# Side-chain substitutions at a nanobody interface with an ASCH domain protein

The target was an ASCH domain-containing protein from Lactobacillales: MQNSQAPETCEAWAFGDSKEMADELSGLVLEGLKTATSSAFEVYQVENEPIPTEGSYSIILDGNQEAVGIIQIQKVTTCAFNQVTEELAIAEGEGDRTLEYWRRVHEEFFRRHLATYGLSFNEEMLIVCEQFELVYAA

The binder began as this nanobody: QVQLQESGGGLVQAGGSLRLSCAASGTTYGIILMGWYRQAPGKEREFVATITLGGTPTYADSVKGRFTISRDNAKNTVYLQMNSLKPEDTAVYYCAVLKLAEEVLLYWGQGTQVTVSS

Structure prediction before any mutation:
């Protein structure tokens, strides 16, 4: 029997929680400086969303909600916030790429983000760490 | 509408080789990436290898050094050369194509069975 499947659409999203973060972070991806991103595991649970799988694709939006590229997820790991490594901080590409910078800015971000769900930051909270490759630039 | 035609699967002894092919037809402009995923019984579909329009390959760790992906852009065909096959490589192998249109669309083939016997 004919076994064609309908194609799947790819989700589109922007980094961070502001126009400025979306522009800055998507720019780092386009420059090849950002190859990883981190998110709070608990938010996936509250939103009843699956964590991303290896080999999946995402459309990256800038601060104007315009598509600027497509990434392919290559590795997905989960670790506690306080167990994030310098290697991950370097791959996230932000600031001076130190672990100290990464921890400060991500604690600030997670406190804001979790608060919108009535949740609190703590250093043992689980982080979903995604490593990815840019496969198309607009 | 992209149609994918896979070939090259089959039964092979451990240590052997197979070459998979997948030809894309239909509205093939806008294809930016082609590749292979696999699904073993009782497991989720997993990434194997992909290759961009410019020829840059990416491999899952489990196949690095044993599998080689390549493509022929004139024929819209992607190939997977599978060497040093192991029983754990037994799966249905699916061709996948990412196409840029009004939306970004991911097309899947029907799958070809690869069975590696010990």
């Amino acid at each position: 029997m004919q076994n064609s499947q309908a194609p799947e659409t790819c989700e589109a999203w922007a980094f961070g929680d502001s126009k400025e973060m979306a522009d800055e972070l998507s720019g780092l991806v386009l420059e090849g400086l950002k190859t990883a991103t981190s998110s709070a595991f608990e938010v996936y649970q509250v939103e009843n969303e699956p964590i991303p799988t290896e080999g999946s694709y995402s459309i990256i939006l800038d601060g104007n909600q315009e598509a600027v590229g497509i990434i392919q997820i290559q590795k997905v790991t989960t670790c506690a916030f306080n167990q994030v490594t310098e290697e991950l901080a370097i791959a996230e590409g932000e600031g001076d790429r130190t672990l100290e910078y990464w921890r400060r800015v991500h604690e600030e971000f997670f406190r804001r983000h979790l608060a919108t769900y009535g949740l609190s930051f703590n250093e043992e909270m689980l982080i979903v760490c995604e490593q990815f490759e840019l496969v198309y630039a607009a | 509408q992209v149609q994918l035609q896979e070939s090259g699967g089959g039964l092979v002894q451990a240590g052997g080789s197979l070459r998979l092919s997948c030809a894309a037809s239909g509205t093939t402009y806008g294809i930016i990436l082609m590749g292979w995923y696999r699904q073993a019984p009782g497991k989720e579909r997993e990434f194997v290898a992909t290759i961009t329009l410019g020829g840059t390959p990416t491999y899952a760790d489990s196949v690095k050094g044993r599998f080689t992906i390549s493509r022929d852009n004139a024929k819209n065909t992607v190939y997977l050369q599978m060497n040093s096959l192991k029983p754990e490589d037994t799966a249905v192998y699916y061709c996948a194509v990412l196409k840029l249109a009004e939306e970004v669309l991911l097309y899947w083939g029907q799958g070809t069975q690869v069975t590696v016997s010990s």

The site comprised target strand residues G55, Y57, I59, I70, Q72, Q74, K75, E133, V135 and Y136, and target loop residues Q5, P7 to C10, and E54. Nothing was measured in the laboratory: all structures were predicted, and each effect was judged from the modelled interface.

Each step was compared with the working design, the best found up to that point. Numbering is sequential along each chain, not by an antibody scheme, and residues belong to the binder unless marked as the target's.

## CDR3 and the surface around target Y57

The first step, L105→K + L106→D, sent computed binding sharply down. L105 had rested on target P7 and T9, while L106 lay against target Y57 and made a backbone hydrogen bond with target E8. The variant could not be placed reliably. Charges probably suited these nonpolar contacts poorly, although the two substitutions could not be separated.

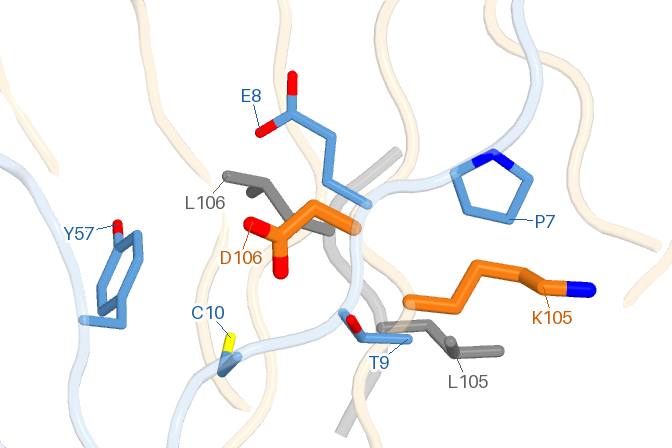
L105→K + L106→D laid onto the earlier pose near target P7 to C10 and Y57, with old side chains gray, new ones orange and target residues blue. Each close-up shows one of several predicted models, with close polar atoms joined by dashes; the text goes by what most predictions agree on, which may be fewer bonds.

With L106→H alone, computed binding also fell steeply, and no dependable pose emerged. Histidine has the same backbone groups as leucine, so the likelier problem was a polar, rigid ring replacing the aliphatic contact with target Y57.

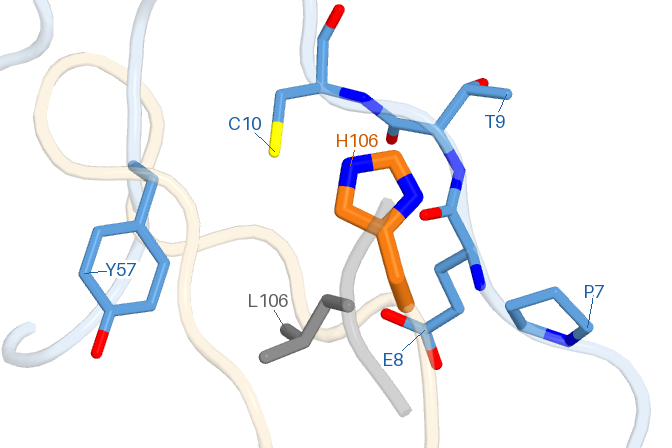
L106→H laid onto the earlier pose beside target P7 to C10 and Y57.

T50→E + L98→Y brought a large drop in computed binding. T50 in CDR2 had hydrogen-bonded to target Q72, and L98 in CDR3 had touched target Y57. Either larger side chain might have crowded the interface, but the model gave no trustworthy arrangement to examine.

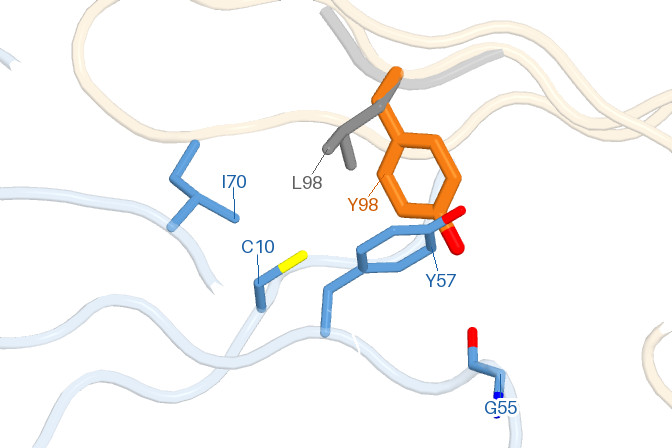
L98→Y laid onto the earlier pose near target C10, G55, Y57 and I70.

After T56→N + L98→I, computed binding went down. N56 in CDR2 only grazed target E133, as threonine had, and I98 still met target Y57, but framework W108 lost its packing against target E8. Isoleucine branches closer to the backbone and may have fitted differently, though its effect was not isolated.

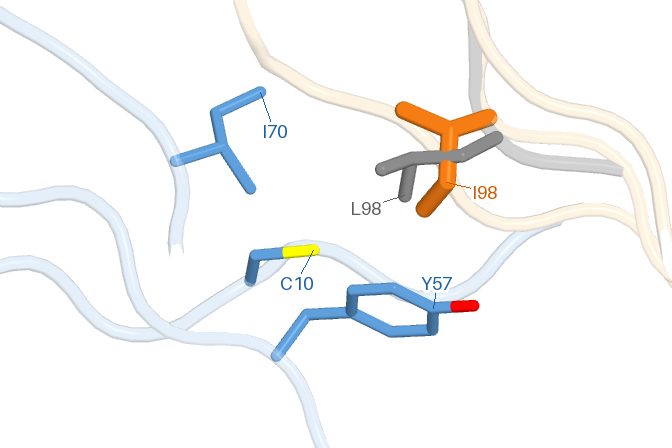
L98→I with target C10, Y57 and I70.

## CDR1, CDR2 and neighbouring CDR3 positions

L33→V raised computed binding greatly, and the variant became the working design. Valine kept both of this CDR1 position's partners, target Y57 and V135. Elsewhere, T58 gained a hydrogen bond to target Q74, while framework Y37 lost one to target Y57 and V104 lost its backbone bond to target C10. The shorter side chain perhaps let the surfaces settle together better, but the contacts alone did not explain so large a gain.

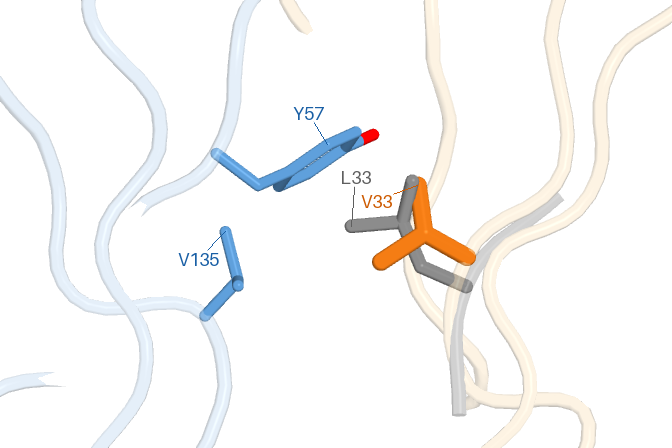
L33→V with target Y57 and V135.

T56→R left computed binding essentially unchanged and was not retained. Where threonine had scarcely reached target E133, arginine lay against it, formed a salt bridge, and hydrogen-bonded to the backbone of target L134. The cost of ordering and desolvating a long, charged side chain may have offset these additions.

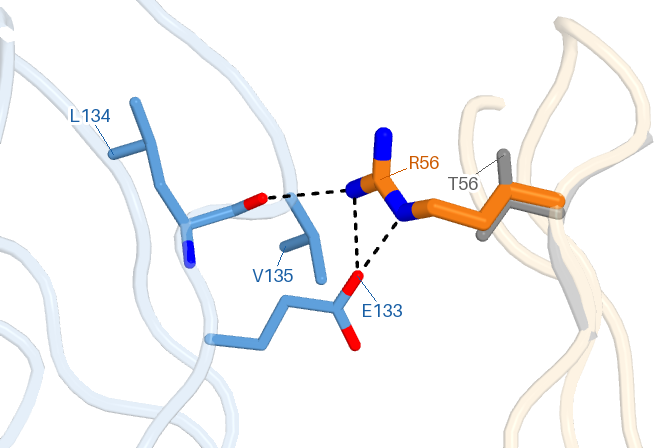
T56→R with target E133, L134 and V135.

Computed binding held steady with L105→M, so leucine stayed. Methionine preserved the contacts with target P7 and T9 and also reached target E8. A flexible hydrophobic chain seemed an adequate replacement on this loop.

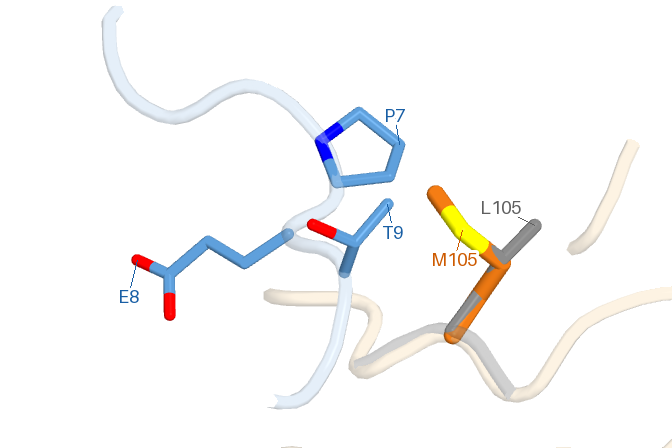
L105→M with target P7, E8 and T9.

For V33→F + T52→Y, computed binding went far down. V33 and T52 had both leaned on target V135, and the variant had no reliable pose. Two aromatic rings may have overfilled this space, consistent with the earlier gain from shortening position 33, but neither could be blamed individually.

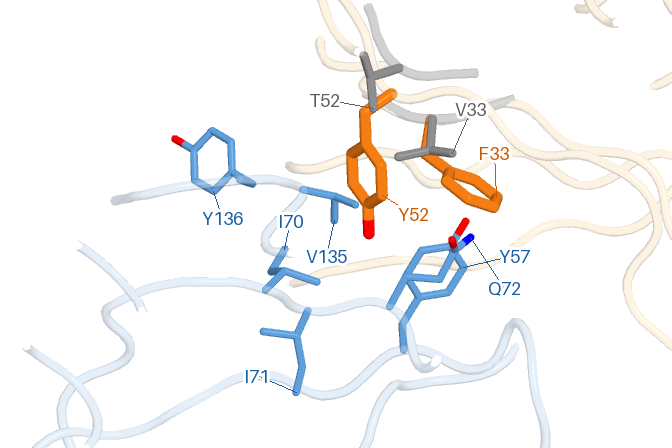
V33→F + T52→Y laid onto the earlier pose near target Y57, I70 to Q72, V135 and Y136.

Computed binding went up with T58→S + L100→V, and both substitutions entered the working design. In CDR2, serine kept the hydrogen bond to target E133 but gave up threonine's contacts with target Q74. In CDR3, valine remained against target Y136, and nearby L98 now reached target I70. The smaller residues may have allowed a closer fit, though the gain could only be assigned to the pair.

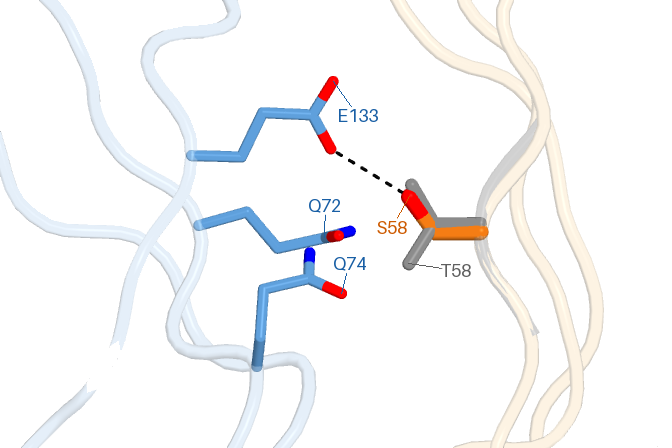
T58→S with target Q72, Q74 and E133.

G54→D + A101→G made no appreciable difference to computed binding and was set aside. Neither loop position, in CDR2 and CDR3 respectively, touched the target consistently before or after, which probably explained the tolerance. V104 lost its packing on target C10 without evident cost.

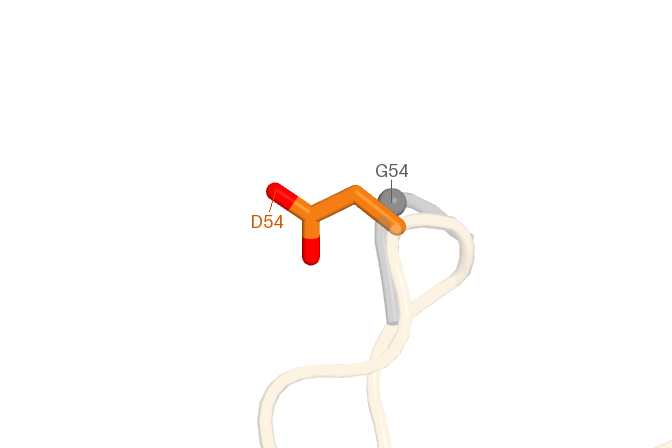
G54→D, with no target residue close enough to be drawn.

## The CDR3 contacts and the polar rim

L98→I + Y107→F lowered computed binding. F107 rested on target P7 as tyrosine had, but I98 kept only target Y57 and lost target I70. L106 also came away from target Y57, and the salt bridge between framework D61 and target K75 disappeared. Both variants carrying I98 had thus declined, suggesting a preference for leucine's shape, although each included a second substitution.

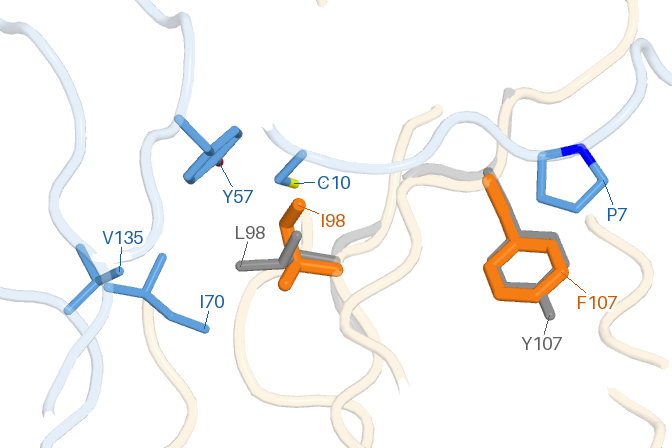
L98→I + Y107→F with target P7, C10, Y57, I70 and V135.

Under T52→Y + L105→K, computed binding dropped heavily. T52 had only brushed target V135, L105 had covered target P7 and T9, and the variant could not be positioned with confidence. Each substitution had appeared in an earlier steep decline, but never alone, so bulk at 52 and charge at 105 both remained possible causes.

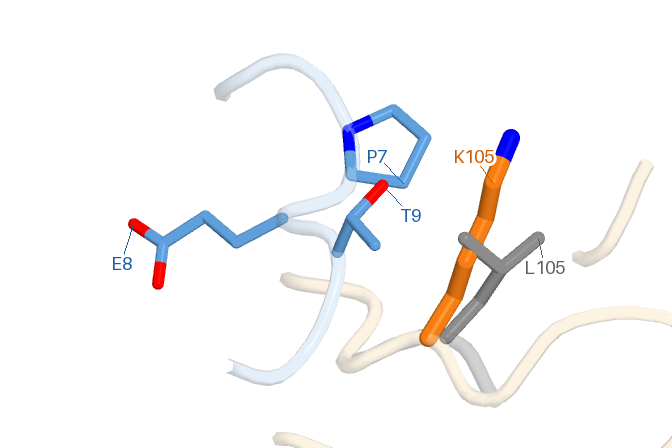
L105→K with target P7, E8 and T9.

With V104→I, computed binding stayed level, and valine was kept. Isoleucine contacted target I59 and I70 but not target C10, and D61 lost its salt bridge to target K75. This hydrophobic patch apparently accepted an extra carbon without rewarding it, and the salt bridge appeared dispensable.

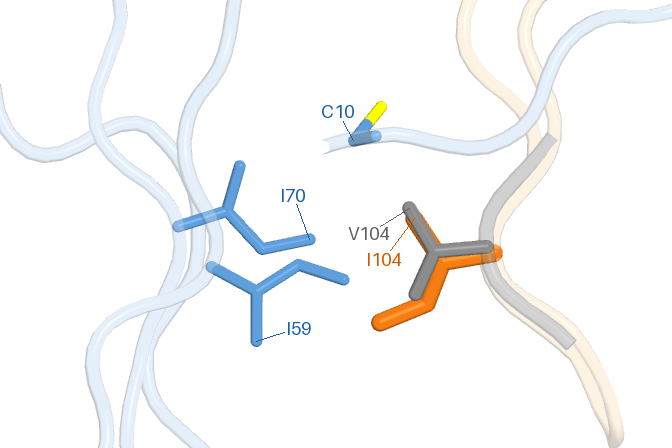
V104→I with target C10, I59 and I70.

L106→Y + Y107→K drove computed binding a long way down. Y106 kept the backbone bond to target E8, spread across target P7 to C10 and Y57, and hydrogen-bonded to the backbone of target Y57. K107, however, lost tyrosine's contact with target P7, and the pose shifted. W108 gave up its hydrogen bond to target E8 and met target A6 and P7, while the salt bridges from R45 to target E8 and D61 to target K75 were lost. The larger ring or the missing proline contact may have displaced the binder, despite the added contacts at 106.

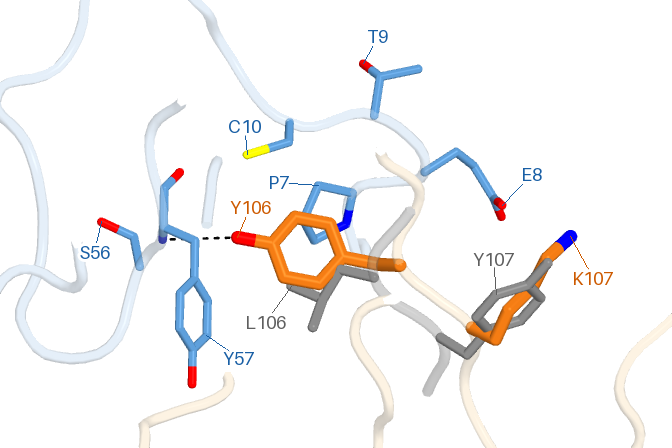
L106→Y + Y107→K with target P7 to C10, S56 and Y57.

S58→H had no clear effect on computed binding and was not adopted. Histidine exchanged serine's hydrogen bond to target E133 for packing against target Q74, suggesting that this position could be satisfied in more than one way.

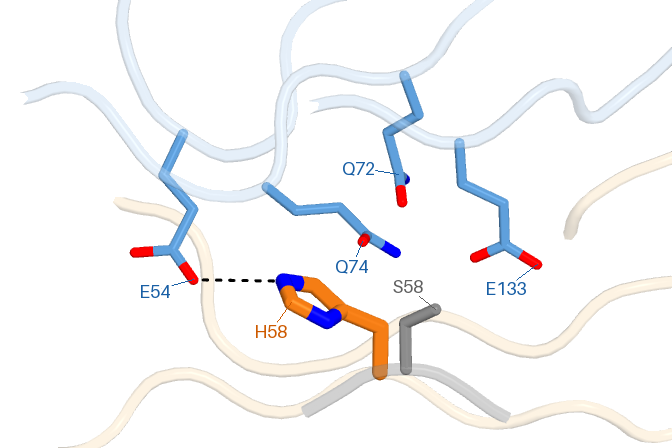
S58→H with target E54, Q72, Q74 and E133.

## The interface as a whole

The best design carried L33→V + T58→S + L100→V. Its interface was confidently predicted, and its computed binding stood far above that of the starting nanobody.

Its sequence was: QVQLQESGGGLVQAGGSLRLSCAASGTTYGIIVMGWYRQAPGKEREFVATITLGGTPSYADSVKGRFTISRDNAKNTVYLQMNSLKPEDTAVYYCAVLKVAEEVLLYWGQGTQVTVSS

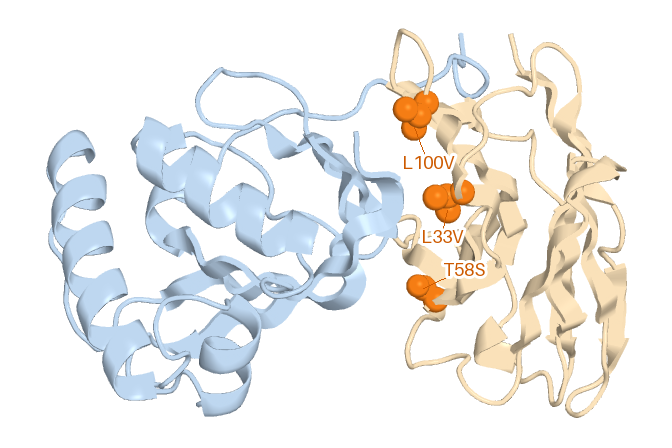
The final complex, with the target pale blue, the binder pale orange and side chains that differ from the start as orange spheres.

The predictions favored a core of modestly sized aliphatic side chains: valine at 33 against target Y57 and V135, leucine at 98 against target Y57 and I70, and leucine at 106 against target Y57. Around them, they accepted valine or isoleucine at 104 on target I59 and I70, and leucine or methionine at 105 on target P7 and T9. Valine at 100, on target Y136, was favored together with serine at 58.

The modelled pose also used Y107 on target P7, Y37 and F47 on target G55, T50 on target Q72, and R45, W108 and the L106 backbone on target E8. Positions 54, 56, 58 and 101 tolerated change, but extra polar contacts at 56 brought no predicted gain.

The clearest thing to avoid was histidine at 106. With less certainty, because they were tried only in pairs, the predictions also disfavored aromatic rings at 33, 52, 98 and 106, isoleucine at 98, and charges at 50 and 105 to 107. Overall, they favored a compact hydrophobic fit around target Y57 over added bulk.